A tyrosine on one of the target's strands marks this site, with a hydrophobic patch nearby and charged residues around it. The target is an SRPBCC family protein, and the binder is a nanobody.

Target sequence: MPGRCGAGTLRSTQAAEGSGAMPKVEMDLETPVAPERVRAALLDFSDRRPELWPGIEPSLYHVYSVGATTAEVKEGSRMPGMSVWAVEHYDWSDPRLVTWTVRESNFCTPGSYVSAAITGRPDGGSRVHIVWNRTPTTFGGRIATFLIVASKGRPVAASFRRAMKILERAGV

Starting nanobody: EVQLVESGGGVVQPGGSLRLSCVASRITFRLPVVAWYRQTPGNQRDWLATIVEERSTIYADSVKGRFTVSRDNAKNTVYLQMNSLRPEDTALYYCRDYLWGYWGQGTLVTVSS

A model of the two together, with the target as the first chain:
């Protein structure tokens, strides 16, 4: 989920969109992984983060700061002929919610965000409610966003399930 | 600079209700992720409820079923409806924006028996 978006031009000012055509995808995902492990995976800002989230290109991954409930992290991916990246503000002040908001990016507007709300299931697994709300600023980003929206977030869900499989196999 | 302003606090009897409001000023856009917190003297702020976009809500166990968070995008306002109030709900109530990290100044709720 981290690192998925196209390339683009940024502007410093955030204003309400006159058209209101912001791309948004909401989905509910389930995993046998316990809520605390799902949360820990999202908040793992160690050098091993790209191993858990394969969409993150290691050469485009930089941790600028990690506070008590916030972090500033650069994450990116490689695409044929270009790279996409964002500087993200992570916030986990809510014990059941992790958000990451773009501060600067070459492919989407500042204020583009993702939220992950994690709740426990009676069987010990997790239900995760994802809101994916990114506004692309590039042609390639608009194509990628269209495909994500048209598929109701399937690539985002696939990336999440891949990370959960990694966690299941590690046993921790 | 964005400023959040809470209002609607006051004194109420146990079992009563209050509705708090959080208004974002000095901005031309909505704040899609907003949460309510409360704080008693000498303690950390406790998270109560979060709303993401129009209808995605999450509640702390201590207030689930009694408190409801909602929003009115036309007024750029987030609400906290508090029902069945108890003396332990007495606190200074804050709203917070998650995307940019803004806090309000707080509004006082007193539930006196």
């Amino acid at each position: 989920m981290p690192g998925r978006c196209g390339a683009g031009t940024l502007r410093s000012t955030q204003a309400a969109e006159g058209s209101g055509a912001m791309p948004k995808v909401e989905m509910d995902l389930e995993t046998p992984v316990a809520p605390e492990r799902v949360r820990a995976a999202l908040l793992d800002f160690s050098d091993r983060r790209p191993e858990l989230w394969p969409g993150i290109e290691p050469s485009l991954y930089h941790v600028y700061s990690v506070g008590a409930t916030t972090a500033e992290v650069k994450e990116g991916s490689r695409m044929p002929g270009m790279s996409v990246w964002a500087v993200e503000h992570y916030d986990w002040s809510d014990p059941r919610l992790v958000t990451w908001t773009v501060r600067e990016s070459n492919f989407c507007t500042p204020g583009s965000y993702v939220s992950a709300a994690i709740t426990g299931r009676p069987d010990g697994g997790s239900r995760v409610h994802i809101v994916w709300n990114r506004t692309p600023t590039t042609f390639g980003g608009r194509i990628a966003t269209f495909l994500i929206v048209a598929s109701k977030g399937r690539p985002v869900a696939a990336s999440f399930r891949r990370a959960m499989k990694i966690l299941e196999r590690a046993g921790v | 600079e964005v400023q959040l302003v809470e209002s609607g606090g006051g004194v109420v009897q146990p079992g009563g209700s209050l509705r708090l409001s959080c208004v974002a000023s000095r901005i031309t856009f909505r704040l899609p992720v907003v949460a309510w917190y409360r704080q008693t003297p000498g303690n950390q702020r406790d998270w109560l409820a979060t709303i993401v976009e129009e209808r995605s809500t999450i509640y702390a166990d201590s207030v689930k079923g009694r408190f409801t968070v909602s929003r009115d995008n036309a007024k750029n306002t987030v609400y906290l409806q508090m029902n069945s109030l108890r003396p332990e709900d007495t606190a200074l109530y804050y709203c917070r924006d998650y995307l940019w990290g803004y806090w309000g100044q707080g509004t006082l709720v007193t539930v006196s028996s």

That tyrosine is the target's Tyr113, and all three of the nanobody's binding loops, CDR1 to CDR3, touch it. Numbering runs sequentially along each chain rather than by an antibody scheme. Every structure and verdict here comes from computation, with nothing measured. Each mutant is compared with the parent sequence, meaning the best design so far.

Q: Lysine in place of the binder's Val33: good idea or bad idea for binding?

A: Bad idea; predicted binding drops sharply. This CDR1 valine rests against the target's Tyr113, and with lysine the nanobody cannot be placed reliably. A long, charged side chain may be hard to accommodate where a compact hydrophobic one meets the ring.

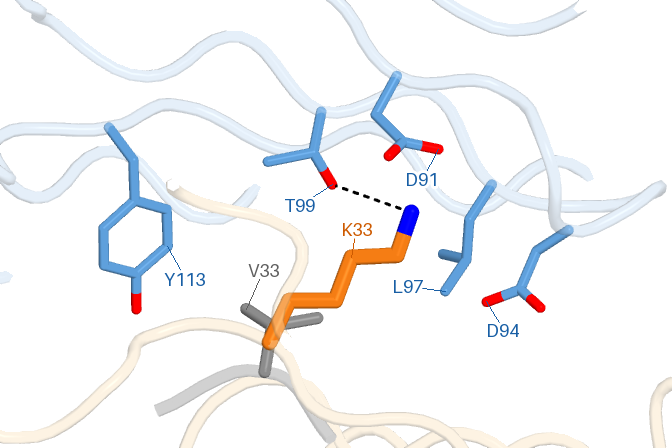
Lysine (orange) in place of the binder's Val33 (gray), with target residues including Asp91, Leu97 and Tyr113 in blue. Only one of the repeated predictions is pictured each time, with dashes for its possible hydrogen bonds; the text follows the consensus of the predictions, so the two can differ.

Q: Does phenylalanine in place of the binder's Tyr59 give stronger binding than the parent sequence?

A: No, binding is predicted to weaken. Both versions of this CDR2 residue hydrogen-bond to the target's Arg96 through the backbone, so the contacts don't explain why losing the hydroxyl matters.

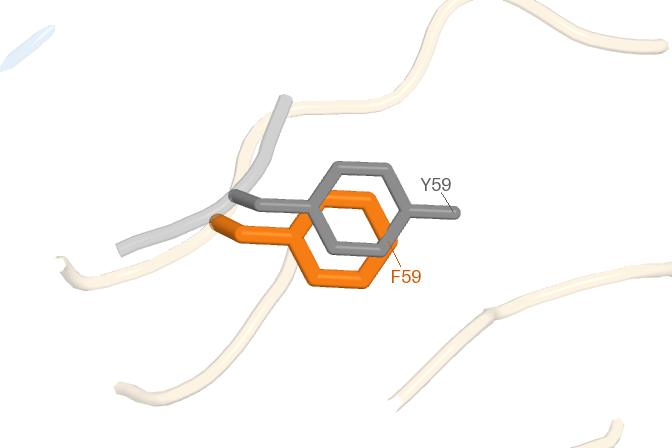
Phenylalanine in place of the binder's Tyr59, with no target residue close enough to draw.

Q: What happens to binding when the nanobody carries phenylalanine in place of Leu99?

A: Predicted binding deteriorates badly. In CDR3, Leu99 nestles against the target's Thr101 and Tyr113, while its backbone hydrogen-bonds to the target's Arg103. The mutant has no dependable binding arrangement, perhaps because a rigid ring fits poorly in the space leucine occupies.

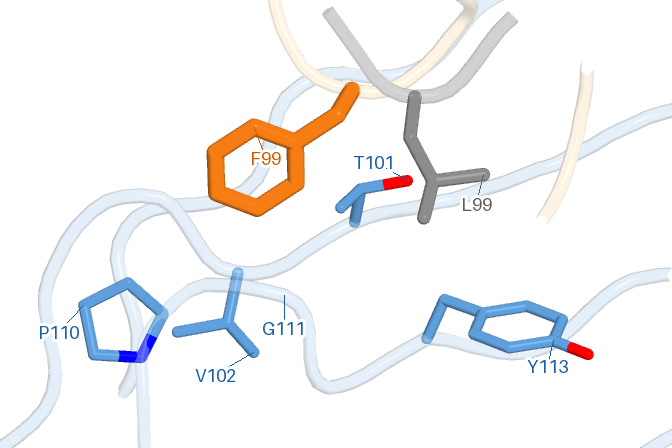
Phenylalanine in place of the binder's Leu99, beside target residues Thr101, Pro110, Gly111 and Tyr113.

Q: How about glutamine in place of the binder's Glu53: good idea or bad?

A: Bad, with a large fall in computed binding. This CDR2 glutamate lies against the target's Lys24 and hydrogen-bonds to its Tyr113 and Asn133. Glutamine is similar in shape but neutral, and it leaves the modelled complex uncertain, which suggests that negative charge near the lysine matters.

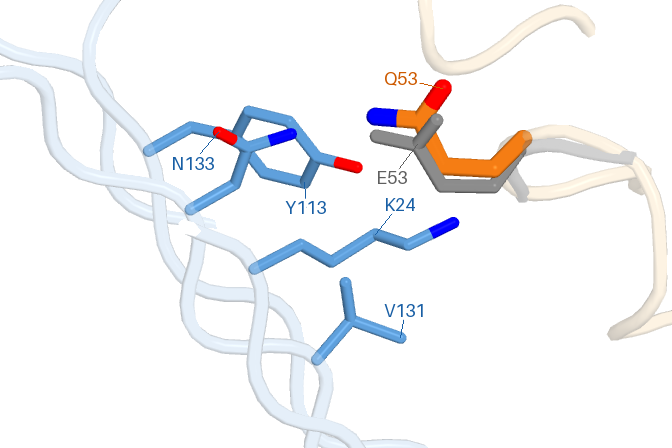
Glutamine in place of the binder's Glu53, overlaid on the parent's pose with target residues Lys24, Tyr113, Val131 and Asn133.

Q: Does valine in place of the binder's Leu99 strengthen binding?

A: No, modelled binding weakens. On the target, valine keeps the contact with Thr101 and the backbone hydrogen bond to Arg103, but no longer reaches Tyr113. One carbon shorter than leucine, it seems too small to span this surface.

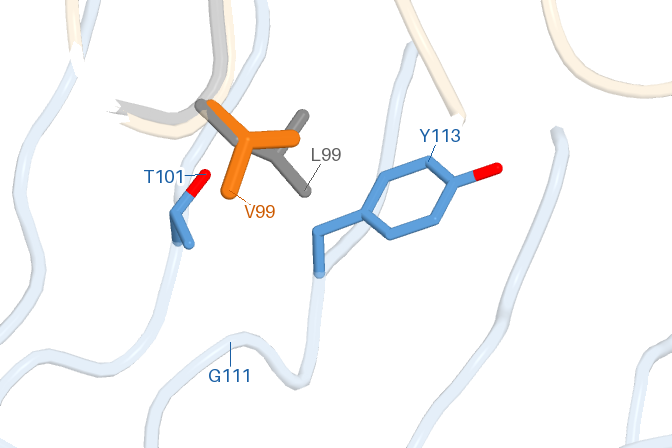
Valine in place of the binder's Leu99, with target residues Thr101, Gly111 and Tyr113.

Q: What happens when the binder carries methionine in place of Leu99?

A: Binding is expected to suffer greatly. Leucine's fit against the target's Thr101 and Tyr113 gives way to a complex that cannot be modelled with confidence. Methionine is also hydrophobic, so that property alone appears insufficient here.

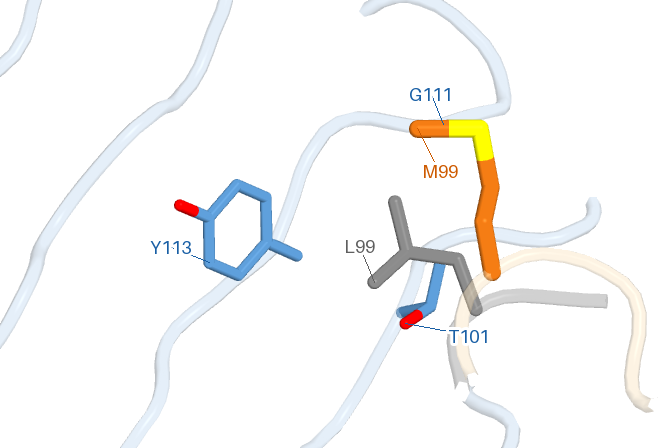
Methionine in place of the binder's Leu99, with target residues Thr101, Gly111 and Tyr113.

Q: Valine in place of the binder's Tyr98: good idea or bad idea?

A: Good idea; predicted affinity rises. The CDR3 tyrosine lies against the target's Asp91, Asp94 and Leu97 and hydrogen-bonds to the backbone of Asp94. Valine gives up that bond and sits against the target's Asp91 and Thr99. The smaller side chain may let the loop settle more comfortably, and this mutant becomes the parent sequence.

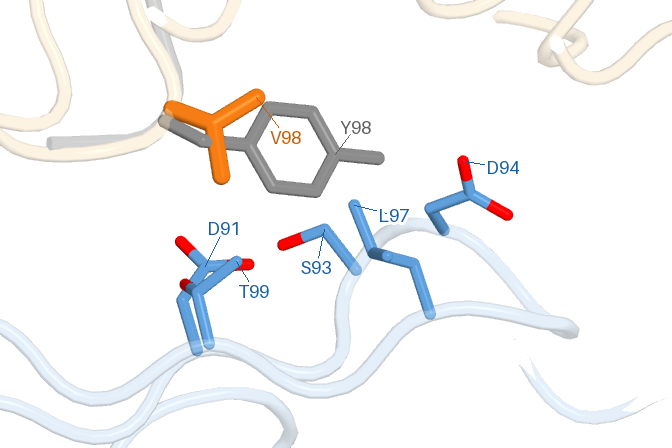
Valine in place of the binder's Tyr98, among target residues Asp91, Asp94, Leu97 and Thr99.

Q: Does methionine in place of the binder's Leu31 bring stronger binding than the parent sequence?

A: Yes, stronger binding is predicted. Neither residue at this CDR1 position makes lasting contact with the target, so the interface offers no direct explanation. The substitution is carried forward alongside Val98.

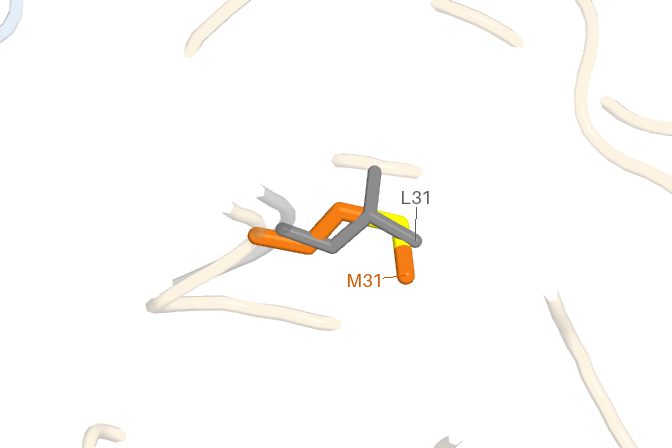
Methionine in place of the binder's Leu31, with no target residue near enough to show.

Q: What happens to binding with valine in place of the nanobody's Ile58?

A: Computed binding deteriorates. Isoleucine reaches from CDR2 to the target's Arg96, Leu97 and Ala117, whereas valine touches only Arg96. Trimming a carbon apparently costs useful hydrophobic contact.

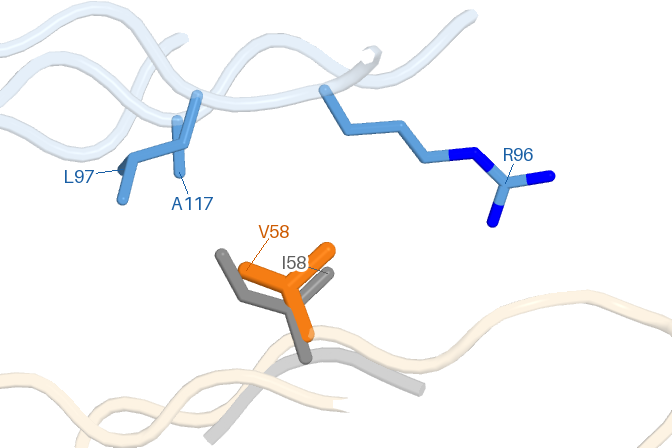
Valine in place of the binder's Ile58, with target residues Arg96, Leu97 and Ala117.

Q: Tyrosine in place of the binder's Leu99: good idea or bad idea?

A: Bad idea; predicted binding falls steeply. Leucine sits against the target's Thr101 and Tyr113, but no trustworthy placement emerges for the mutant. Together with phenylalanine, this suggests that the spot handles aromatic rings poorly.

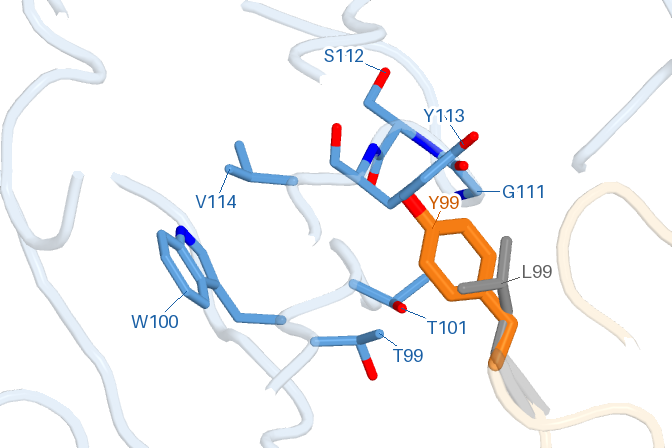
Tyrosine in place of the binder's Leu99, overlaid on the parent's pose with target residues including Thr99, Thr101, Gly111 and Tyr113.

Q: Does lysine in place of the binder's Leu99 improve on the parent sequence?

A: No; predicted binding roughly matches it, and leucine stays. Lysine preserves the contacts with the target's Thr101, Tyr113 and Arg103, and also touches its Gly111, hydrogen-bonding to the backbone there. Elsewhere, the binder's Tyr37 gains a hydrogen bond to the target's Ser93. Lysine's carbon chain may stand in for leucine while its tip finds a polar partner, something methionine cannot offer.

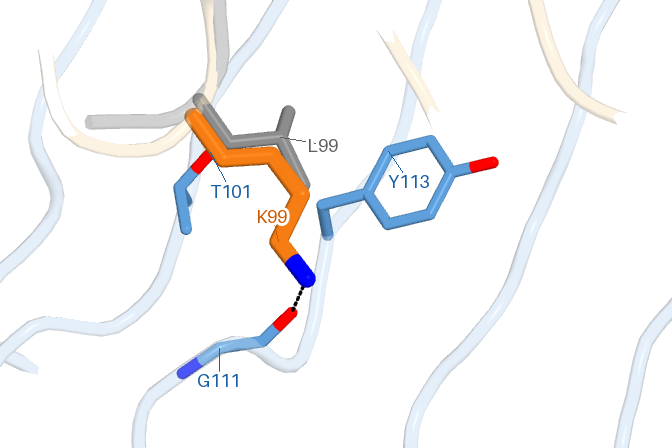
Lysine in place of the binder's Leu99, with target residues Thr101, Gly111 and Tyr113.

Q: What happens when the binder carries methionine in place of Ile58?

A: Modelled binding stays about level, so isoleucine is retained. Methionine loses the target's Arg96 and Ala117 but keeps its Leu97, and the hydrogen bond from binder Tyr37 to target Ser93 appears again. Since valine loses Leu97 and fares worse, reaching that leucine may be this position's main job.

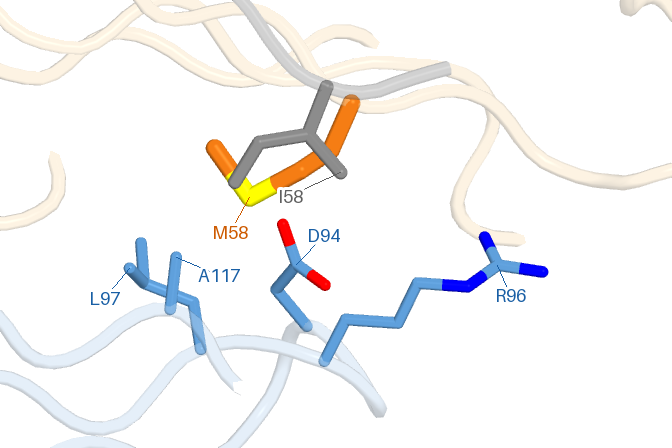
Methionine in place of the binder's Ile58, near target residues Asp94, Arg96, Leu97 and Ala117.

Q: Leucine in place of the binder's Val52: good idea or bad idea?

A: Bad idea; expected affinity drops a long way. This CDR2 valine fits against the target's Leu97 and Val131, and leucine keeps only Leu97. The binder's neighbouring Glu53 also stops pressing on the target's Lys24, although binder Tyr37 gains its bond to target Ser93. The extra bulk may nudge the loop out of position.

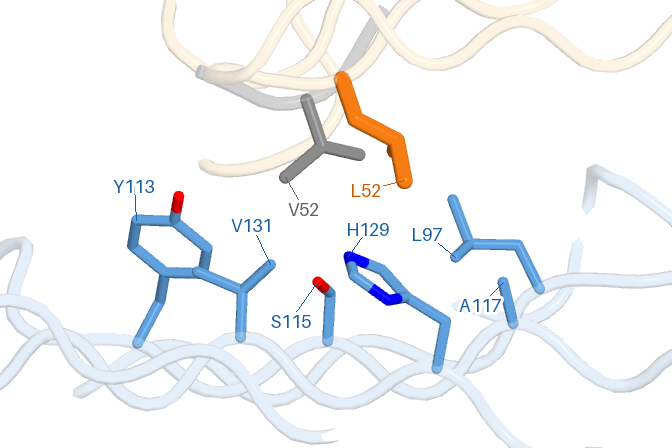
Leucine in place of the binder's Val52, among target residues including Leu97, Tyr113 and Val131.

Q: On the current parent sequence, with Met31 and Val98, does glutamine in place of the binder's Glu53 strengthen binding?

A: No, predicted binding is again far weaker. Here the glutamate forms a salt bridge with the target's Lys24 as well as hydrogen bonds to its Tyr113 and Asn133. Glutamine cannot make that bridge, and the mutant's placement is once more unreliable, adding weight to the case for charge.

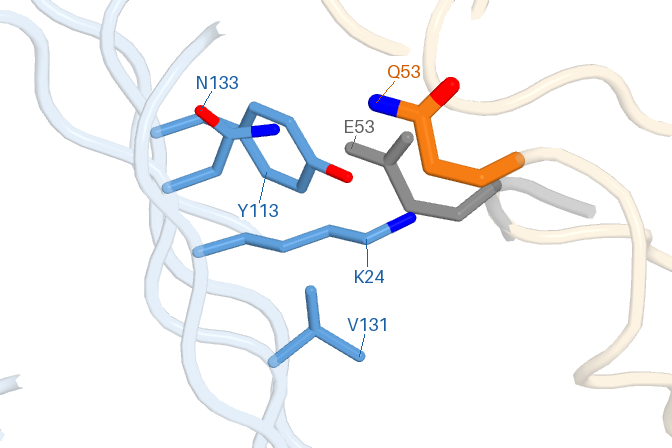
Glutamine in place of the binder's Glu53, overlaid on this parent's pose with target residues Lys24, Tyr113, Val131 and Asn133.

Q: What happens to binding with proline in place of the nanobody's Ser56?

A: It is predicted to deteriorate severely. The CDR2 serine hydrogen-bonds to the target's His129, while proline makes no consistent contact. The binder's Glu54 also loses a salt bridge to the target's Lys24. New links from binder Arg55 to target Glu26 and His129, and from binder Tyr37 to target Ser93, do not compensate. Proline's constrained backbone may be reshaping the loop.

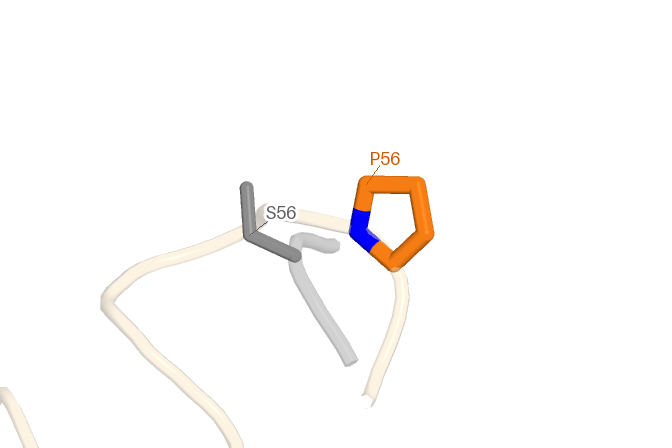
Proline in place of the binder's Ser56, with the parent overlaid on the new pose and no target residue close enough to draw.

Q: Tyrosine in place of the binder's Ser56: good idea or bad idea?

A: Good idea; computed affinity rises. Tyrosine trades serine's hydrogen bond for packing against the target's His129 and Ala117, and the binder's Glu53 now touches the target's Val131. A broad ring plausibly covers this stretch of sheet better than a small hydroxyl. Tyr56 joins the parent sequence.

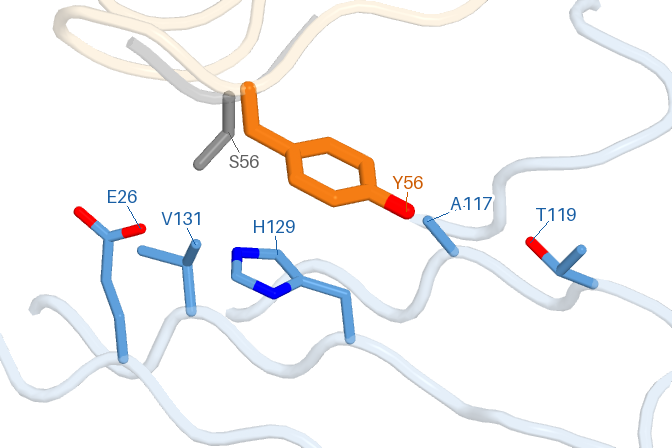
Tyrosine in place of the binder's Ser56, with target residues including Ala117, His129 and Val131.

Q: Does glycine in place of the binder's Tyr56 bring stronger binding?

A: No, modelled binding weakens greatly. Without a side chain, the position loses the target's Ala117 and His129, and binder Glu53 parts from target Val131. Hydrogen bonds gained from the binder's Tyr37 and Arg96 to the target's Ser93 seem a poor exchange. Glycine may also loosen the loop.

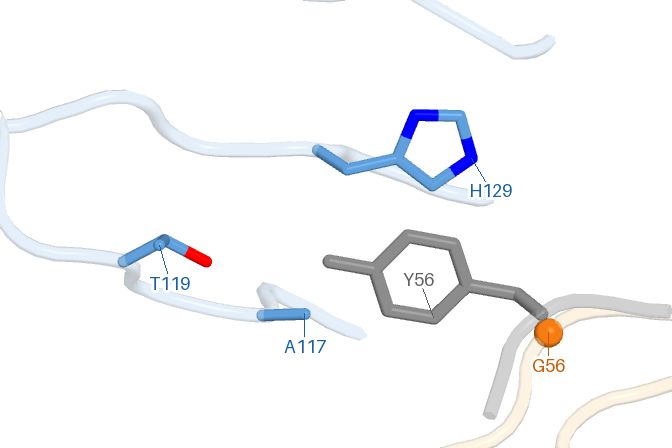
Glycine in place of the binder's Tyr56, with target residues Ala117, Thr119 and His129.

Q: What happens when the binder carries glutamine in place of Tyr56?

A: Predicted binding declines. Glutamine still lies against the target's His129 but misses its Ala117. As with glycine, binder Glu53 loses target Val131, while the binder's Tyr37 and Arg96 bond to target Ser93. Partial coverage of the patch may explain why the penalty is smaller than glycine's.

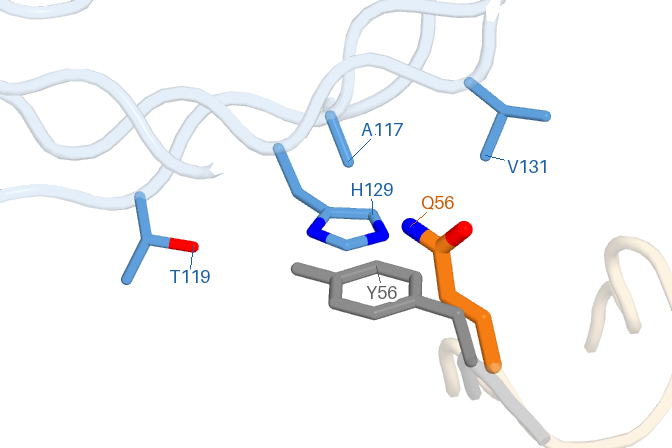
Glutamine in place of the binder's Tyr56, with target residues Ala117, Thr119, His129 and Val131.

The best design overall carries methionine in place of Leu31, tyrosine in place of Ser56 and valine in place of Tyr98. It is predicted to bind far better than the starting nanobody, and its interface is modelled with confidence.

Final sequence: EVQLVESGGGVVQPGGSLRLSCVASRITFRMPVVAWYRQTPGNQRDWLATIVEERYTIYADSVKGRFTVSRDNAKNTVYLQMNSLRPEDTALYYCRDVLWGYWGQGTLVTVSS

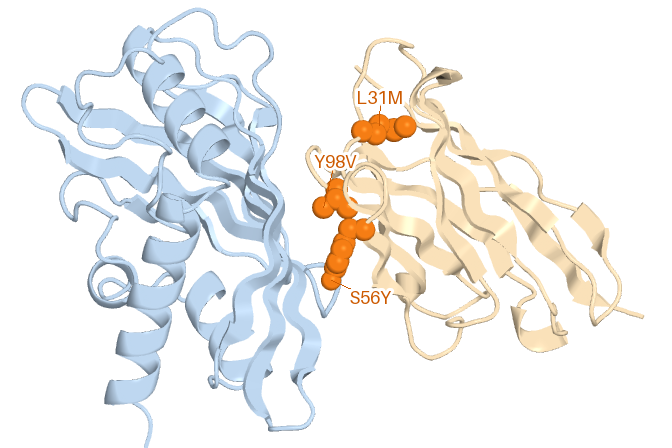
The final complex, with the target in pale blue, the binder in pale orange and the substituted side chains as orange spheres.

So what does this target want from a binder? In CDR2, the predictions favor a compact valine at 52 against the target's Leu97 and Val131, and a negatively charged glutamate at 53 among its Lys24, Tyr113 and Asn133. They also favor a tyrosine ring at 56 over the target's Ala117 and His129, and a hydrophobic side chain at 58 long enough to reach its Leu97.

In CDR3, they prefer valine to tyrosine at 98, beside the target's Asp91. At 99, leucine spans the target's Thr101 and Tyr113, and lysine does about as well. The binder's Met31 and Tyr59 are preferred for reasons the contacts leave open.

Other binder residues line the interface but go untested: Pro32 meets the target's Tyr113, Trp47 and Thr50 hydrogen-bond to its Asp94, Arg96 pairs with its Asp91, and Trp100 covers its Arg103, Pro110 and Gly111.

The predictions argue most strongly against giving the binder lysine for valine at 33, leucine at 52, glutamine at 53, proline or glycine at 56, and phenylalanine, tyrosine or methionine at 99. Several of these look conservative on paper, so match each position's shape and charge as well as its general chemical class.